# Shaping a minibinder for molybdopterin synthase

The target is the molybdopterin synthase catalytic subunit.

Target sequence: MNIMVIVQEADFDSAALLAALRERVGGQAGAIVTFVGYVRDFAPEQATETLYLDHYPGMCERELETIAATARERWDLAGTVIAHRVGALPRGAQIVFVAAASAHRGDAFRGCEYIIDALKTRAPFWKRETLAAGDSFWVEQRQSDADRTQSWDDPGTPTKEHP

Starting binder: MSLEEIVEAFRERYPDKARVKDAFRDEDGYVVIFGAPLDPSKPGEETPNRFLAIFDEDGEFVRFLQIPASSDYRKAAERVLRQLR

Co-folded model of the target and the binder:
Amino acid sequence: MNIMVIVQEADFDSAALLAALRERVGGQAGAIVTFVGYVRDFAPEQATETLYLDHYPGMCERELETIAATARERWDLAGTVIAHRVGALPRGAQIVFVAAASAHRGDAFRGCEYIIDALKTRAPFWKRETLAAGDSFWVEQRQSDADRTQSWDDPGTPTKEHP
Amino acid sequence: MSLEEIVEAFRERYPDKARVKDAFRDEDGYVVIFGAPLDPSKPGEETPNRFLAIFDEDGEFVRFLQIPASSDYRKAAERVLRQLR
Repeated sequence: MNIMVIVQEADFDSAALLAALRERVGGQAGAIVTFVGYVRDFAPEQATETLYLDHYPGMCERELETIAATARERWDLAGTVIAHRVGALPRGAQIVFVAAASAHRGDAFRGCEYIIDALKTRAPFWKRETLAAGDSFWVEQRQSDADRTQSWDDPGTPTKEHP
Repeated sequence: MSLEEIVEAFRERYPDKARVKDAFRDEDGYVVIFGAPLDPSKPGEETPNRFLAIFDEDGEFVRFLQIPASSDYRKAAERVLRQLR
């Protein structure tokens, strides 16, 4: 199976994940596109100390696998990796790694972008910010994230590029 | 499969943290609405988001969806169920 989904508290090694994907897809991929997300400040004047990600064991994996399978079929991807952290993440920590492998770079770019947009609104994570000032609160989903995810369902949205 | 069977199966799969708040179905499928306060130190504070677990007319899991707690989750679920066609 050329879909890998990891949900864990421990940090991950992006280079090792990329190498594993390359090994699994071999000559089927002419391109791999990657994305790494990091903990950054909640807002320009509200420095983040910790981002806490709560989850339901197995639930996030199930959704991430669904997202990856959809991306694979839609863009004929040779393989994908999604690694997502949970628990307490300090400022600057890695949150998520996504890789999409394809014969054609256009499909790899779109597959990777779709996976990132979809996981932000579908994967069941509860986000709690703790700011440097000491305040803590649960984060509300942004409408812009929901809009981006819904845009992939519009009739004119690009699908697989043919060679 | 009945709505009650979907809800019970959901609770059995996620017994520790998935607190069902509502559930309904139509001819296209089923939706379970869940979420909970995840910080008991702040009683009375509303959870800012809810999750939908969507199942098709055969009772097979389709996907999750996160929406703001202020959203009309019945309308959101109706929209998602129509997309299952």

Every structure and outcome here is a computer prediction rather than a laboratory measurement.

## The surfaces around the target's W138, W126 and M59

Q: What does D39Y/V62T do to the starting binder?

A: The predicted effect is negative. Loop residue D39 rests against the target's W138, while strand residue V62 only grazes the target's T66. The variant cannot be placed reliably, so the substitutions' separate roles are unclear.

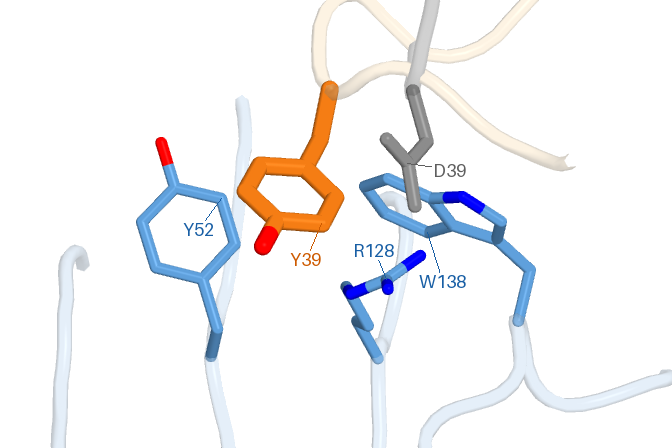
D39Y, laid onto the earlier pose near the target's Y52, R128 and W138, with the old side chain gray, the new one orange and target residues blue. Here and below, any dashes link polar atoms that lie close in one sampled model; the text counts only contacts that most of the models share.

Q: How does Y14V/F61D fare?

A: The calculation disfavors it. The binder's Y14 and F61 are loop aromatics lying against the target's M59 and R62, respectively. No dependable pose emerges, perhaps because valine and aspartate cover less surface than the rings.

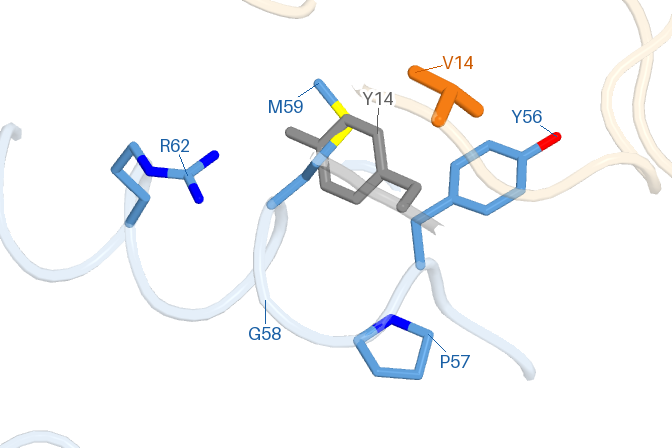
Y14V beside the target's Y56, P57, M59 and R62.

Q: What about P48M/F51I?

A: This step has a negative predicted effect. The binder's P48, in a loop, touches the target's W138 and E140, and F51, on the third strand, meets the target's P124 and W126. Losing either proline's rigidity or phenylalanine's flat face could matter, but the new arrangement is uncertain.

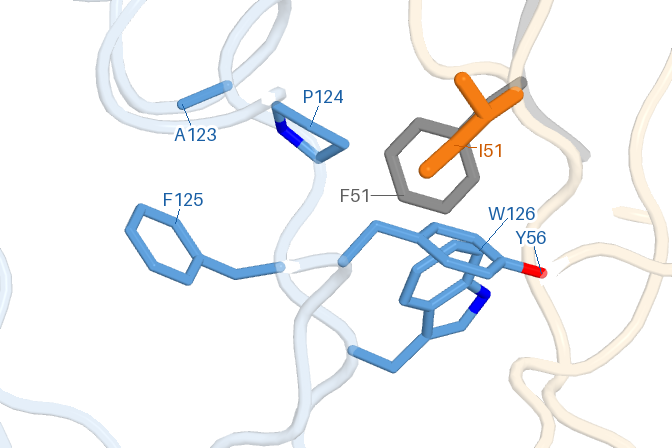
F51I near the target's Y56, P124 and W126.

Q: And F51Y alone?

A: It is disfavored by the calculation. Tyrosine keeps the ring and adds a hydroxyl, yet the model finds no convincing placement. The spot beside the target's P124 and W126 may be selective about both shape and polarity.

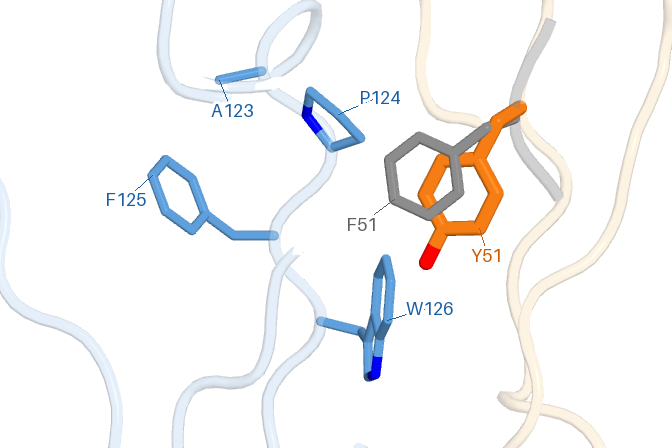
F51Y beside the target's P124, F125 and W126.

Q: What happens with F10Y/F64H?

A: The effect is predicted to be negative. F10, on the binder's first helix, and F64, on its fourth strand, both contact the target's M59. F64 also reaches the target's E63 and P124. More polar rings may suit this greasy patch poorly, though no reliable pose is available to show it.

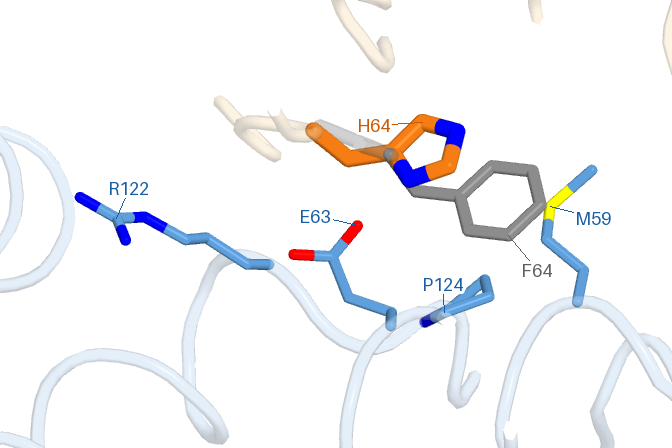
F64H among the target's M59, E63, R122 and P124.

## The target's Y56 and its neighbors

Q: What does A18R do?

A: The calculation disfavors it, so the starting binder remains the working design. A18, on the first strand, just brushes the target's Y56 and M59. The variant's position is unresolved, and a long, charged side chain may simply not fit.

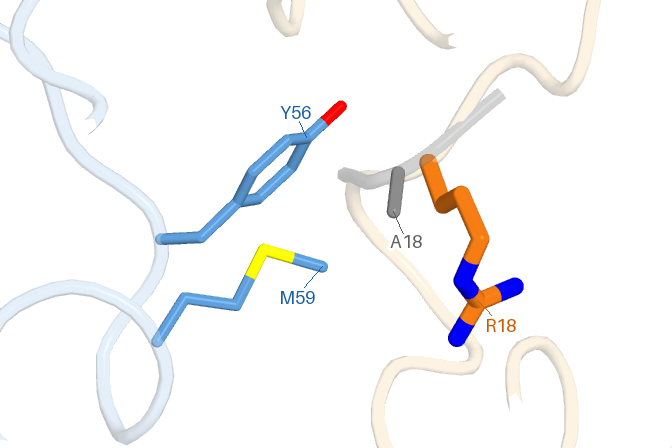
A18R next to the target's Y56 and M59.

Q: How does K17E/P37A turn out?

A: The predicted effect is positive, and both substitutions enter the working design. At loop position 17, glutamate gives up lysine's salt bridge to the target's D54 but keeps the packing and backbone hydrogen bond with the target's Y56. On the second strand, A37 settles against the target's W126, whereas proline had no consistent partner.

The pose also shifts. The binder's R13 and Y14 gain hydrogen bonds to the backbone of the target's P57, D39 gains one to the target's W138, and R13 leaves the similarly charged target R62. Some packing by the binder's F34 and P48 is lost. This step alone cannot apportion the credit.

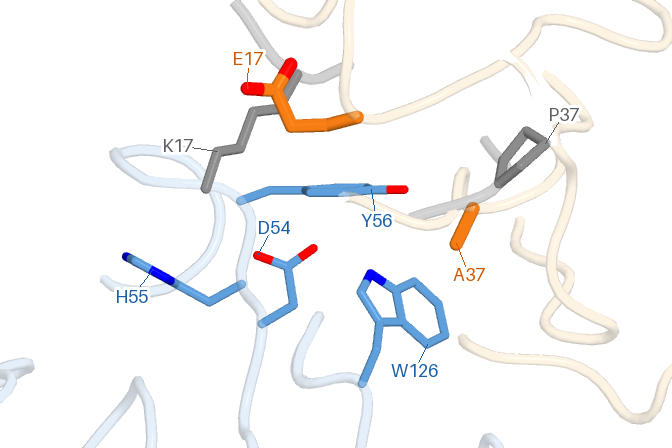
K17E and P37A with the target's D54, H55, Y56 and W126.

Q: What comes of F51S/Q66R?

A: The predicted effect is strongly negative. The binder's F51 now sits against the target's Y56 and W126. Q66, on the fourth strand, pairs backbone to backbone with the target's T121 and hydrogen-bonds to the target's Q141 and the backbone of A123 and F125. Removing the ring or replacing the amide could each explain why no trustworthy pose remains.

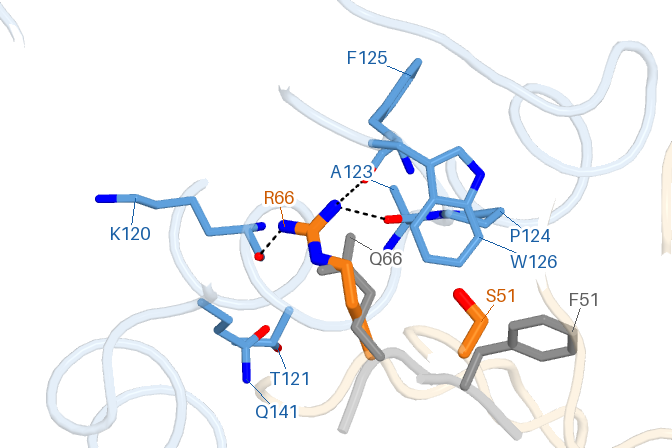
Q66R and F51S near the target's T121, A123, F125, W126 and Q141.

Q: How about A18Y?

A: It is heavily disfavored by the calculation. Alanine only skims the target's Y56, and with tyrosine the binder has no clear placement. As with arginine, crowding is a plausible cause.

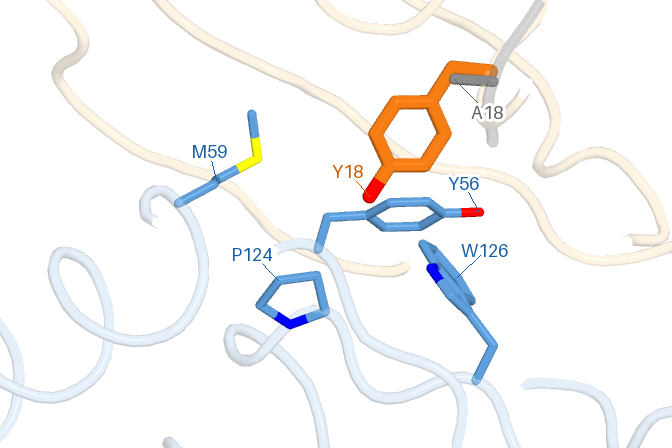
A18Y near the target's Y56, M59 and W126.

Q: And A18P?

A: The calculation disfavors this too. Proline does pack against the target's Y56, but the binder's E17 loses its backbone hydrogen bond to that residue and approaches the target's acidic D54. The binder's R13 also loses its bond to the target's P57. Proline's constrained backbone may disturb the neighboring loop.

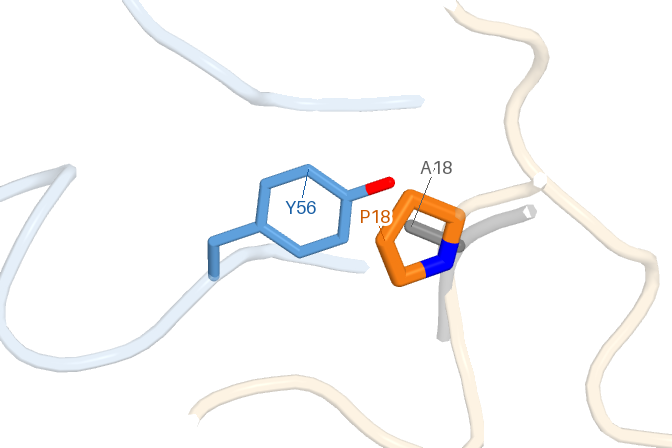
A18P beside the target's Y56.

## The target's R62, R128 and W126

Q: What does F61L/I67R do?

A: Its predicted effect is sharply negative. The binder's F61 lies against the target's M59 and R62, with a backbone hydrogen bond to the latter, while loop residue I67 hardly reaches the target's Q141. The model cannot settle on a pose, and either the lost ring or the added charge could be responsible.

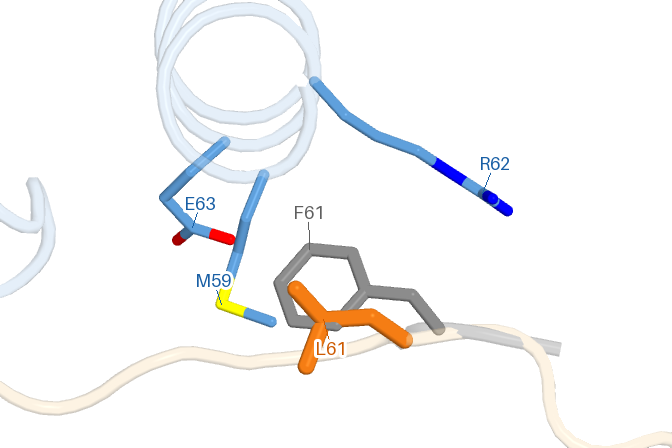
F61L, laid onto the earlier pose, near the target's M59, R62 and E63.

Q: How does D39F fare?

A: The calculation strongly disfavors it. In the working design, D39 forms a salt bridge with the target's R128 and both touches and hydrogen-bonds to the target's W138. The variant has no reliable pose, but phenylalanine's side chain can supply neither polar interaction. A preference for a small acid would also fit the earlier D39Y/V62T result.

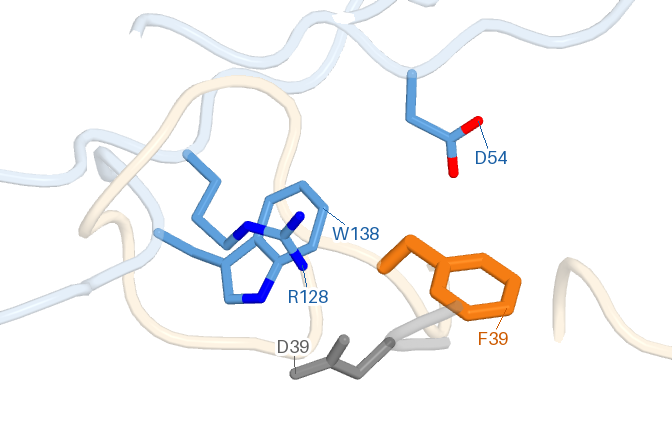
D39F, laid onto the earlier pose, near the target's D54, R128 and W138.

Q: What about F51T?

A: A large negative effect is predicted, and the binder's placement becomes uncertain. Small, polar threonine probably cannot cover the target's Y56 and W126 as phenylalanine does.

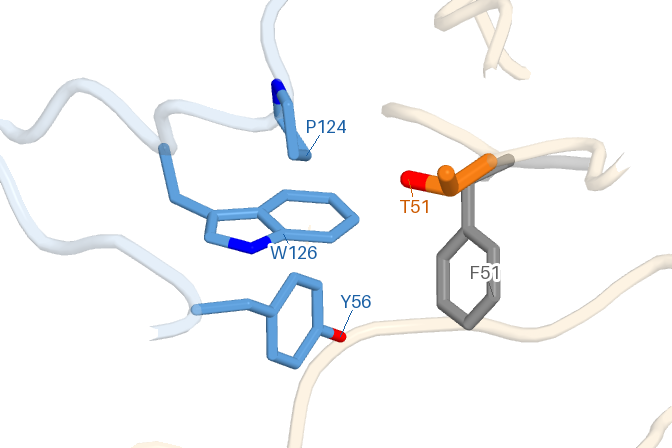
F51T near the target's Y56, P124 and W126.

## The target's T121 and D54

Q: What happens with F61Y/Q66M?

A: The pair is disfavored by the calculation. The binder's Y61 keeps phenylalanine's contacts and adds a hydrogen bond to the target's E63. M66 retains the backbone pairing and packing but loses glutamine's hydrogen bonds to the target's A123, F125 and Q141. The binder's N49, F64 and L65 also lose contacts. The missing amide is a likely cause, though it is not tested alone.

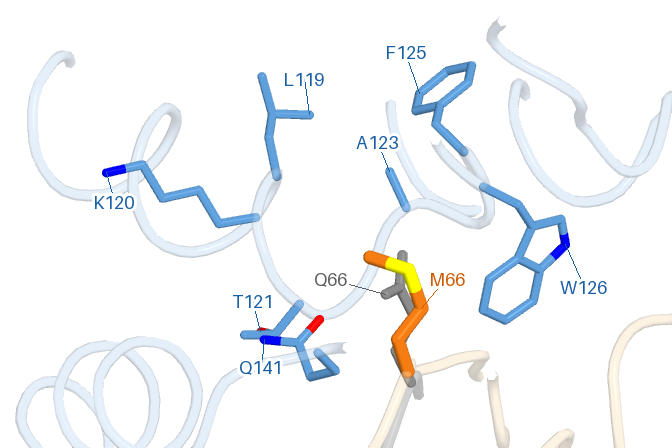
Q66M among the target's T121, A123, F125, W126 and Q141.

Q: What does L65Q do?

A: The predicted effect is strongly positive, and Q65 joins the working design. On the fourth strand, leucine merely rests against the target's T121, whereas glutamine hydrogen-bonds to that residue's backbone. An amide probably suits this available polar partner better. Elsewhere, the binder's Y14 gains a hydrogen bond to the backbone of the target's M59, while its A18 and F55 pack against the target's Y56 and M59, respectively.

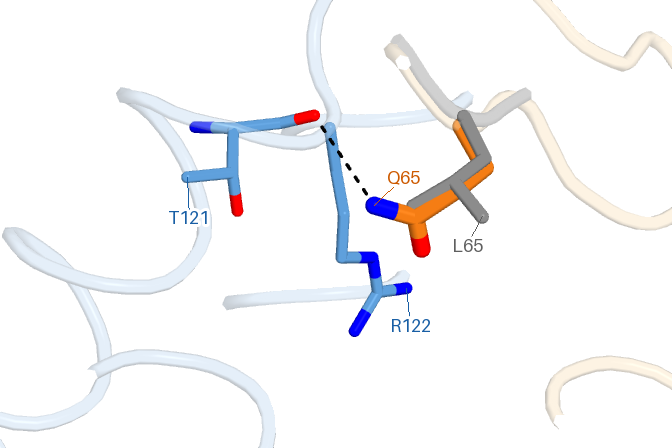
L65Q beside the target's T121 and R122.

Q: How does E17K, a return to the original residue, turn out?

A: It is strongly favored by the calculation and is kept. Lysine preserves the contacts with the target's Y56, restores the salt bridge to D54, hydrogen-bonds to the backbone of H55 and packs against P57. A positive charge appears to suit this site, which suggests that the earlier gain from K17E/P37A came from P37A.

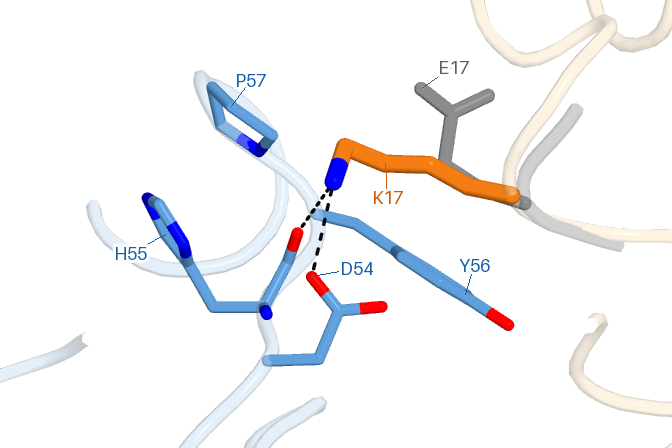
E17K with the target's D54, H55, Y56 and P57.

## What this target wants from a binder

The best design differs from the start by P37A/L65Q. The calculation favors it by a wide margin and models its interface with confidence.

Final binder: MSLEEIVEAFRERYPDKARVKDAFRDEDGYVVIFGAALDPSKPGEETPNRFLAIFDEDGEFVRFQQIPASSDYRKAAERVLRQLR

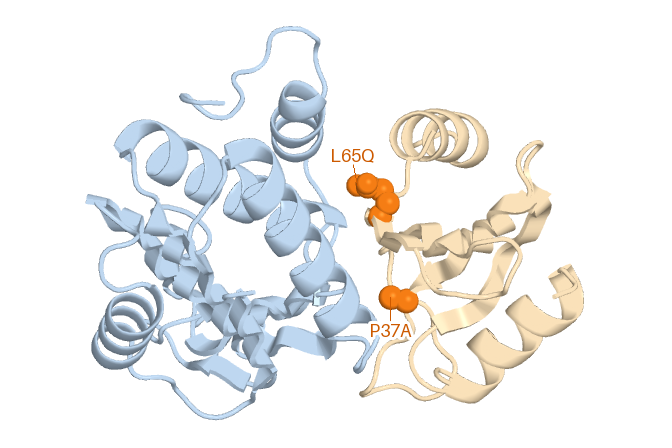
The final complex, target pale blue and binder pale orange, with side chains that differ from the start as orange spheres.

The predictions favor an aromatic core, with the binder's F51 against the target's Y56 and W126, and its F10, Y14, F61 and F64 around the target's M59. The evidence is firmest for F51, since the others change only in pairs. Small alanines suit binder position 18, by the target's Y56, and probably position 37, by its W126.

Around that core, the predictions favor matched polar partners: the binder's K17 for the target's D54, D39 for its R128 and W138, and Q65 and Q66 for the backbone of its T121–F125 stretch. On the binder, they argue against replacing F51, even with tyrosine, and against an acid at 17, bulk or proline at 18, or an aromatic ring at 39.